# Fitting an antibody to the surface of VapD

The surface this antibody covers on the bacterial endoribonuclease VapD centres on a helix with exposed hydrophobic side chains. A polar loop leads into that helix, and residues from nearby strands border it. The binder is an Fv, made of heavy and light variable domains.

Target sequence: MYAISFDLDTEQLKQQYPNDSWQNAYDDIRKELMPLGFTWQQGSVYFGDENMNAVKCVLAAQVLSKAYPWFKSSVRDIRMLRIEDINDLSPAL

Starting design: VH: QVQLVQSGAEVKKPGSSVKVSCKASGGTSGVLFIHWVRQAPGQGLEWMGIIIMPIRGTYYNQRFKGRVTITADESTSTAYMELSSLRSEDTAVYYCARNGYTAYRNLGLGVWGQGTLVTVSS VL: DIVMTQTPLSLSVTPGQPASISCRSSQSLDDDDGNSYLHWYLQKPGQSPQLLIYEVSNRASGVPDRFSGSGSGTDFTLKISRVEAEDVGVYYCMQSSVESSTFGQGTKLEIK

Structure prediction before any mutation:
């Protein structure tokens, strides 16, 4: 399974976003990623569907960069994650 | 239009390594998906692996079991394929090829290098 | 690994007659978007392979309309409506996955 994790630089985002509602950037990103086969998990983590692969992750990042001029300059970190297993830790608390 | 130019033919001894280069030119900005494919004499095409430039993500055909290493030099838009522990059955023409994509379509390997003959003999 | 099986492995055709090449995969190649990861290539004698058809049925730039592709799931077909002398060579199907791409064995087309 693949996931995308990103971290936005909020100071850059406030400067680059086209209006005062810079928090809408997170919703803009969600609206772009969901049609590409991603599901929001929490924070800035998106899980890919069962057909997700490394190429689709790279293309999704390119779609975001092309759709939003503020994205490239506002991203502090963005990574593609190859995930072998997911285990719920709640039962260990 | 992207063009791929490969390094020249090589003659190698069993147990040695070979490194083939693939230089991309013409419209090389952004992301390039470079595949390596080989063809033994009189045989079909065999996929070896891919590199995603410039992020350097690599994926390999497991049949080579760690003998293949694909790398890149972003400053020259050049991909490299190194095959180690050479055997006589590694005698083949080695191709690089560029895969095109849109957000929703795989456009296939639309641009191929000219091929590099690697001969492994005692 | 996804195994790609081509039939026939060799085909001898009279010019102007149709030709058909089958490609079968060991697993479905369909994605959730309705696309299939199946491509066709031609390798003419002494040349590098060239793309004919991407994603089952889409002709690459410069490919004549006598070439057509069809299929879904595990069963795919390349058709040449009227074979010409320039069509000689070896035809390969390919499933395209970043993690595991696989070619068929090839189908050699000759002019009778």
């Amino acid at each position: 399974m693949y996931a995308i994790s990103f971290d936005l630089d909020t100071e850059q985002l406030k400067q680059q976003y086209p209006n005062d509602s810079w928090q809408n950037a997170y919703d803009d990103i969600r609206k772009e990623l969901m049609p590409l086969g991603f599901t929001w998990q929490q924070g800035s983590v998106y899980f890919g569907d069962e057909n997700m692969n490394a190429v689709k992750c790279v293309l999704a990042a390119q779609v975001l960069s092309k759709a939003y001029p503020w994205f490239k300059s506002s991203v502090r970190d963005i990574r593609m994650l190859r995930i072998e297993d997911i285990n719920d830790l709640s039962p260990a608390l | 239009q992207v063009q791929l130019v490969q390094s020249g033919a090589e003659v190698k001894k069993p147990g040695s390594s070979v490194k083939v280069s693939c230089k991309a030119s013409g419209g090389t900005s952004g992301v390039l998906f470079i595949h390596w494919v080989r063809q033994a004499p009189g045989q079909g095409l065999e996929w070896m692996g891919i590199i995603i430039m410039p992020i350097r993500g690599t994926y390999y055909n497991q049949r080579f079991k760690g003998r293949v290493t694909i790398t890149a030099d972003e400053s020259t838009s050049t991909a490299y394929m190194e095959l180690s522990s050479l055997r006589s059955e590694d005698t083949a023409v080695y191709y690089c090829a560029r895969n095109g994509y849109t957000a929703y379509r795989n456009l296939g390997l639309g641009v191929w290098g000219q091929g590099t003959l690697v001969t492994v003999s005692s | 690994d996804i195994v790609m099986t081509q039939t026939p492995l060799s085909l001898s055709v009279t010019p102007g007659q149709p030709a058909s090449i089958s490609c079968r995969s060991s697993q479905s190649l369909d994605d959730d978007d309705g696309n299939s990861y199946l491509h066709w290539y031609l390798q003419k004698p002494g040349q590098s392979p060239q793309l004919l058809i991407y994603e089952v049925s889409n002709r690459a730039s410069g490919v004549p309309d006598r070439f057509s592709g069809s299929g879904s799931g595990t069963d795919f077909t390349l058709k040449i409506s009227r074979v010409e002398a320039e069509d000689v060579g070896v035809y390969y199907c390919m499933q395209s996955s970043v993690e595991s791409s696989t070619f068929g064995q090839g189908t050699k087309l000759e002019i009778k």

All structures and outcomes here come from computational predictions of the interface, not from measurements. Numbering is sequential along each chain, and binder residues are marked heavy or light. Each round tests a variant against the running best, initially the starting design.

## The heavy CDR3 beside the helix

Round 1. Briefly, what does heavy A103L do to predicted binding?

Result: It improves it. Heavy Ala103 only grazes target Val63, whereas leucine reaches target Leu36 and Leu59. The longer hydrophobic side chain probably fills space that alanine leaves open. The gain comes despite lost contacts between heavy Phe33 and target Val58, heavy Tyr101 and target Leu59, and heavy Tyr104 and target Leu36. The mutation is carried forward.

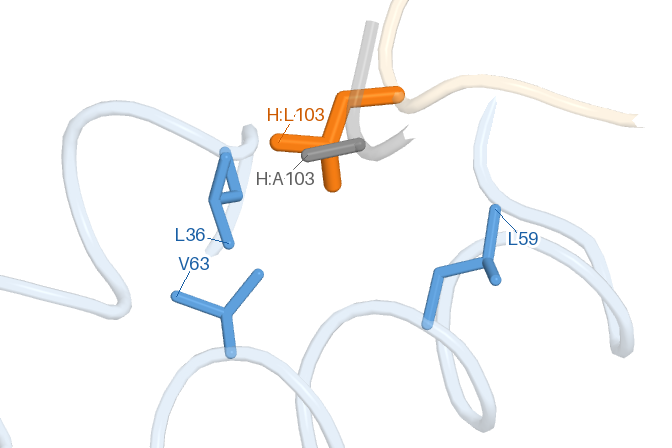
Heavy A103L with target Leu36, Leu59 and Val63, showing the old side chain in gray, the new one in orange and target residues in blue. The close-ups each come from a single predicted structure, whose polar contacts are dashed; the discussion ignores those that don't recur across predictions.

## Around target Tyr2 and Arg82

Round 2. Is the light E99D variant an improvement over the running best?

Result: No, it is a predicted step backward. Light Glu99, in CDR3, lies against target Tyr2 and Arg82, hydrogen bonding to the first and forming a salt bridge with the second. Aspartate keeps the charge but holds no steady contact, probably because it is one carbon shorter. Heavy Tyr101 also replaces heavy Leu103 against target Leu59.

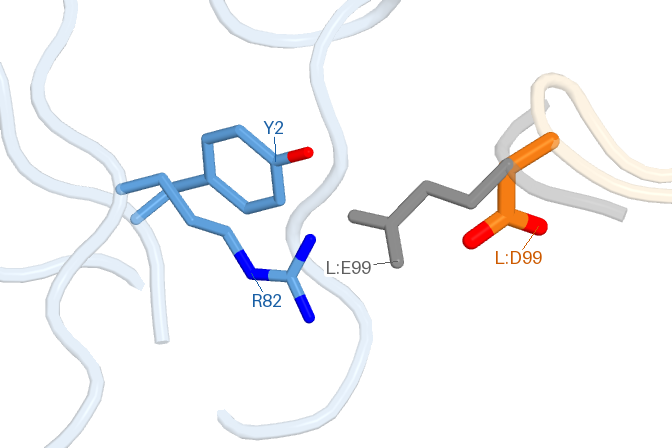
Light E99D with target Tyr2 and Arg82.

Round 3. What's the verdict on heavy Y59L + light D32G?

Result: Unfavourable, with weaker predicted binding. Heavy Tyr59, in CDR2, hydrogen bonds to target Tyr2 and rests on target Ala54. Light Asp32, in CDR1, touches target Asn51 and sits near the like charge of target Glu50. The variant cannot be placed reliably, so its contacts are unknown. Losing the aromatic ring or loosening the loop with glycine could each be responsible.

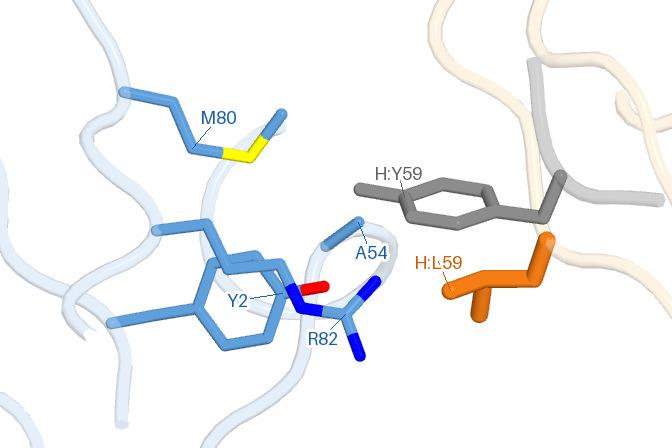
Heavy Y59L with target Tyr2, Ala54, Met80 and Arg82.

Round 4. If you tried heavy V31Q + light E99Y, what would you anticipate?

Result: A large decline in predicted binding. Heavy Val31, in CDR1, sits against target Val58 and Gln62, and glutamine is longer and more polar. Tyrosine at light 99 removes the charge that pairs with target Arg82. No dependable bound arrangement emerges, and this round alone cannot divide the blame.

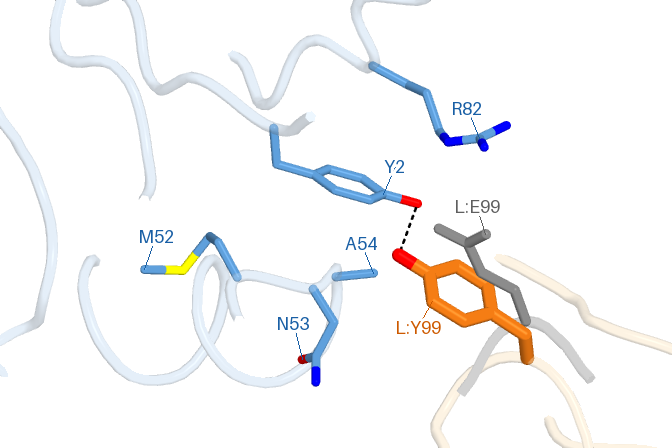
Light E99Y with target Tyr2, Met52, Asn53, Ala54 and Arg82.

Round 5. Is the effect of heavy Y59A on predicted affinity positive, negative or null?

Result: Strongly negative. Alanine has neither tyrosine's hydroxyl for bonding to target Tyr2 nor its ring for covering target Ala54. The variant's position on the target is uncertain, but this single mutation suggests that the large side chain gives important support.

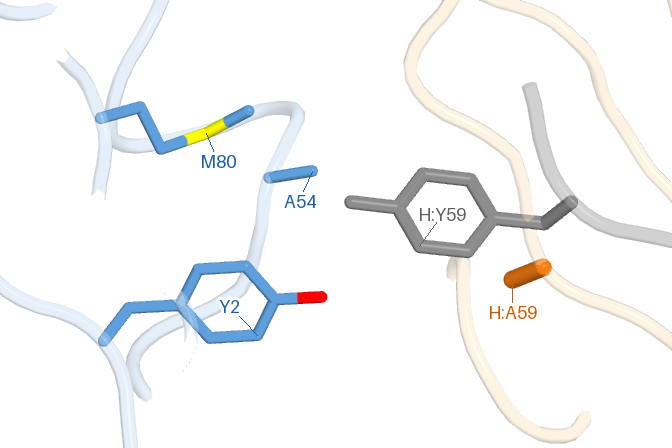
Heavy Y59A with target Tyr2, Ala54 and Met80.

## The polar loop and the start of the helix

Round 6. In short, how does light D31R affect predicted binding?

Result: It has essentially no effect. Light Asp31, in CDR1, only brushes target Asn51, and arginine finds no lasting partner. Light Glu99 also loses its packing against target Tyr2. Tolerance of a charge reversal suggests that light 31 contributes little here. The running best stays as it is.

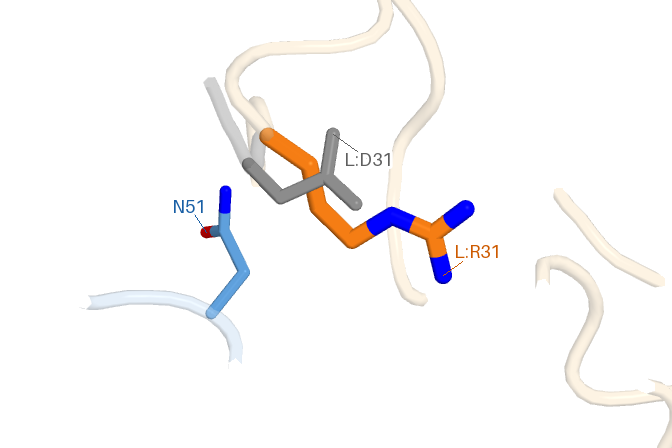
Light D31R with target Asn51.

Round 7. Does heavy Y101F + light Y37F improve on the running best?

Result: No, it is predicted to be on par. Either ring at heavy 101, in CDR3, lies against target Val55. Light Tyr37, in CDR1, has a marginal contact with target Lys56 that phenylalanine does not keep, and light Asp32 slips off target Asn51. Neither hydroxyl seems essential in this setting, and the mutations are left behind.

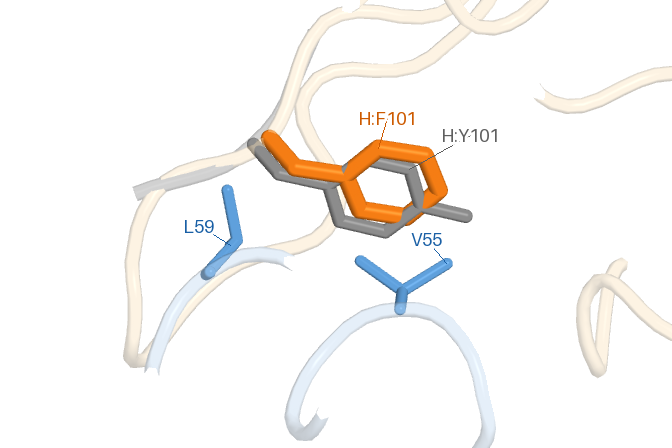
Heavy Y101F with target Val55 and Leu59.

Round 8. What's the verdict on light Y37I?

Result: Neutral, with modelled binding about the same. Isoleucine gives up tyrosine's faint touch on target Lys56, while light Asp32 comes to rest against target Glu50. With phenylalanine and isoleucine both tolerated, light 37 appears peripheral. Tyrosine stays.

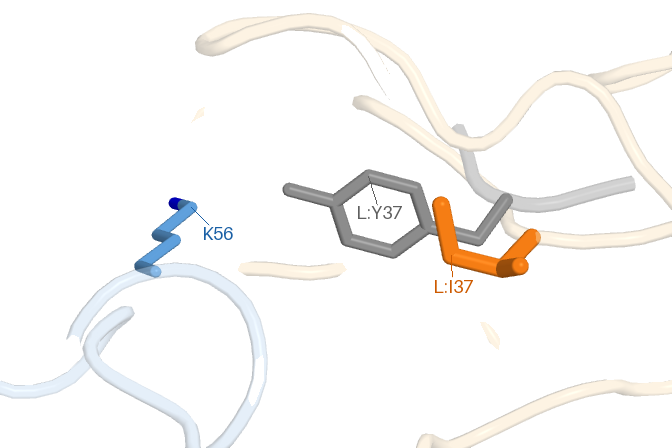
Light Y37I with target Lys56.

## Where helix, strands and loop meet

Round 9. What outcome would you expect from heavy I55M?

Result: A decline in predicted binding. Heavy Ile55, in CDR2, just skims target Val58 and Met80, and the methionine variant has no trustworthy placement. Such slight contacts do not explain the loss, though a branched side chain may support the loop better than a flexible one.

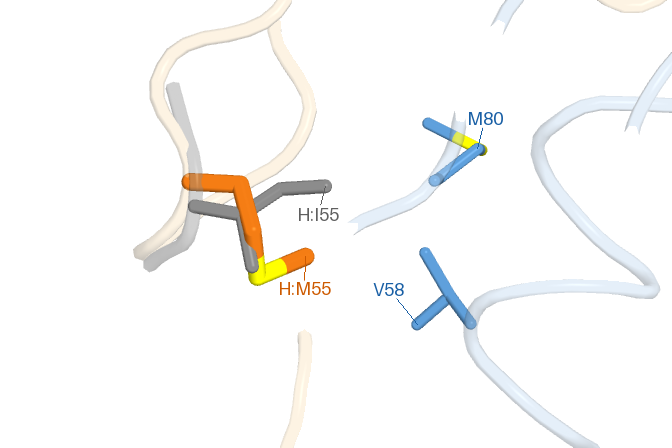
Heavy I55M with target Val58 and Met80.

Round 10. Is the computed effect of light E99Y alone positive, negative or null?

Result: Negative, by a wide margin. Tyrosine cannot reproduce glutamate's salt bridge to target Arg82, and its ring may fit poorly beside target Tyr2, although the model is too uncertain to show new contacts. This mutation is enough to cause a large drop like that in round 4, leaving the effect of heavy V31Q unresolved.

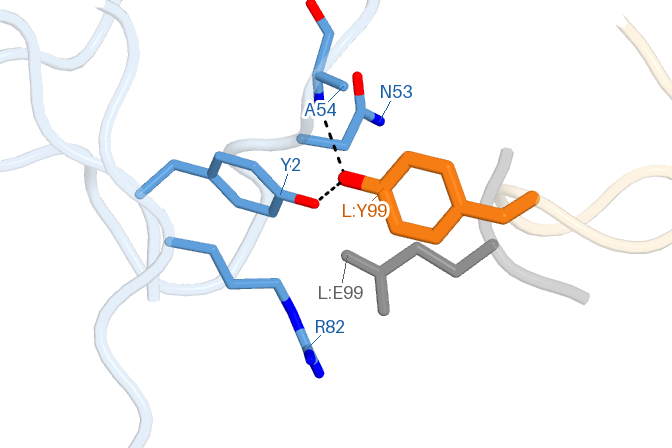
Light E99Y with target Tyr2, Asn53, Ala54 and Arg82.

Round 11. Briefly, what does heavy Y59F + light D32S do to predicted binding?

Result: It improves it. Heavy Phe59 keeps a ring against target Ala54 while giving up the hydrogen bond to target Tyr2. Light Ser32 removes a negative charge near target Glu50, nestles against that residue, and hydrogen bonds to both it and target Asn51. Light Asp33 also gains a hydrogen bond to target Asn51.

Trading repulsion for hydrogen bonds is a plausible explanation, but neither mutation is tested alone, so the credit belongs to the pair. Both are carried forward alongside heavy A103L.

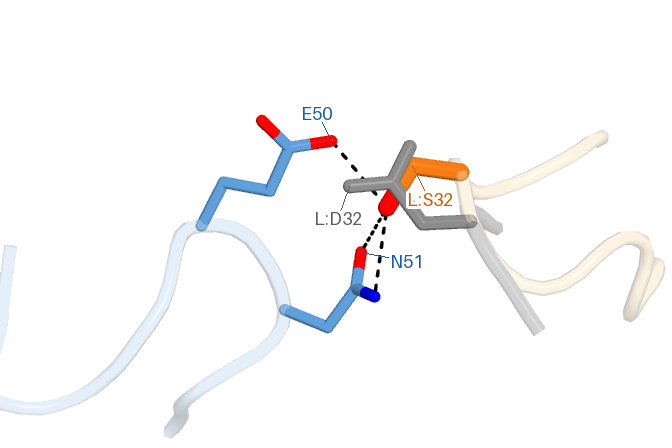
Light D32S with target Glu50 and Asn51.

## The helix face and its borders

Round 12. Is the heavy F33L variant an improvement over the running best?

Result: Yes, a predicted improvement. Heavy Phe33, in CDR1, contacts target Val55 and Leu59, while leucine retains only the former. Around it, heavy Val31 now reaches target Leu59, heavy Ile52 meets target Val55, and heavy Ile55 settles on target Val58, although heavy Leu103 loses target Val63. The smaller side chain may let its neighbours fit more closely around the helix. The mutation joins the running best.

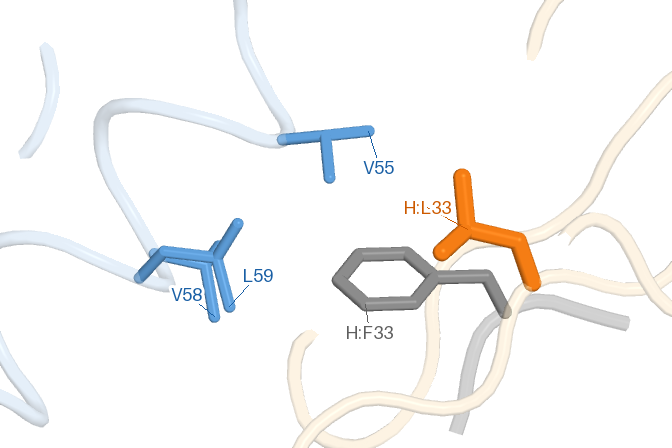
Heavy F33L with target Val55, Val58 and Leu59.

Round 13. What's the verdict on heavy V31W?

Result: Very unfavourable, with much weaker predicted binding. Heavy Val31 fits against target Val58 and Leu59. Tryptophan makes no stable contact, and the binder shifts on the target. The bulky ring probably cannot fit where valine does.

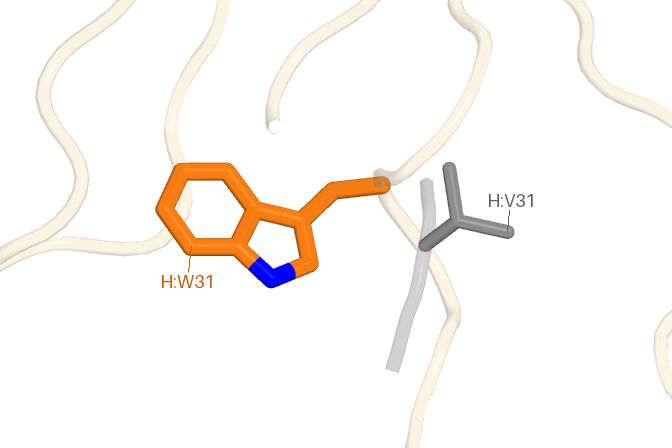
Heavy V31W, with the old binder laid onto the new pose and no target residue close enough to draw.

Round 14. If you tried light V98H, what would you anticipate?

Result: A decline in modelled binding. Light Val98, in CDR3, leans on target Asn53 and Val55, and histidine holds on to neither. A larger, more polar ring seems a poor match for a spot that suits a compact hydrophobic group.

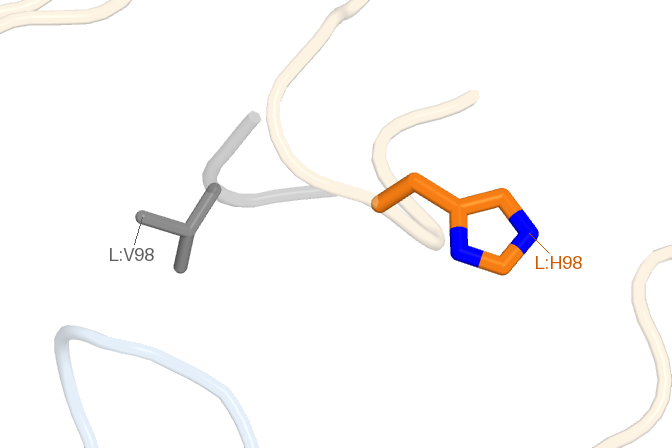
Light V98H, with the old binder overlaid on the new pose and no target residue near enough to show.

Round 15. Is the effect of light E99W on predicted affinity positive, negative or null?

Result: Strongly negative. Tryptophan gives up the hydrogen bond to target Tyr2 and the salt bridge to target Arg82. It lies against target Asn53 and Val55 instead, while light Val98 loses those same contacts. The ring appears to displace its neighbour while sacrificing glutamate's polar interactions.

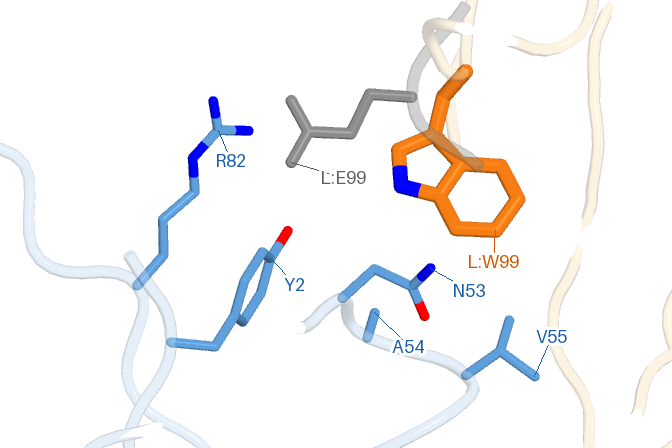
Light E99W with target Tyr2, Asn53, Ala54, Val55 and Arg82.

## The interface as a whole

The overall best is the round 12 variant, carrying heavy F33L + heavy Y59F + heavy A103L + light D32S. Its predicted binding is far better than that of the starting design, and its interface is modelled with moderate confidence.

Final design: VH: QVQLVQSGAEVKKPGSSVKVSCKASGGTSGVLLIHWVRQAPGQGLEWMGIIIMPIRGTFYNQRFKGRVTITADESTSTAYMELSSLRSEDTAVYYCARNGYTLYRNLGLGVWGQGTLVTVSS VL: DIVMTQTPLSLSVTPGQPASISCRSSQSLDDSDGNSYLHWYLQKPGQSPQLLIYEVSNRASGVPDRFSGSGSGTDFTLKISRVEAEDVGVYYCMQSSVESSTFGQGTKLEIK

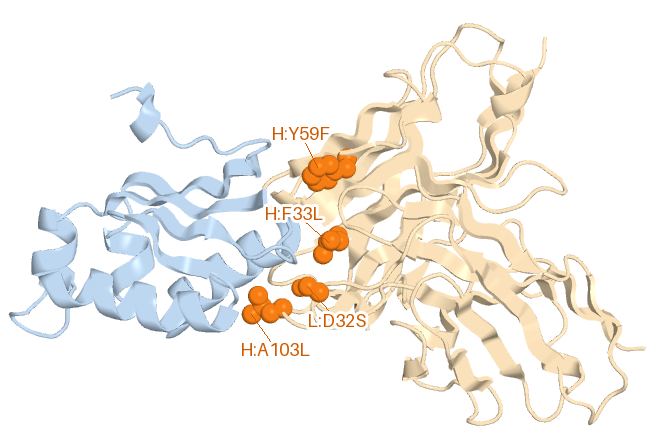
The final complex, with the target in pale blue, the binder in pale orange and side chains that differ from the start as orange spheres.

Over target Val55, Val58 and Leu59, the predictions favour moderately sized aliphatic side chains: valine at heavy 31 and light 98, leucine at heavy 33 and 103, and isoleucine at heavy 55, supported by the untested heavy Ile52. An aromatic ring at heavy 59 appears to suit target Ala54, and either tyrosine or phenylalanine at heavy 101 can cover target Val55.

At the polar borders, they favour glutamate at light 99, with the charge and reach to engage target Arg82 and Tyr2. A small, neutral hydrogen-bonding residue at light 32 suits target Glu50 and Asn51, at least as serine paired with heavy Phe59. Light 31 and 37 tolerate the substitutions tried.

The predictions argue against shortening light Glu99 or making it aromatic, trimming heavy 59 to alanine, placing methionine at heavy 55, and putting bulky rings at heavy 31 or light 98.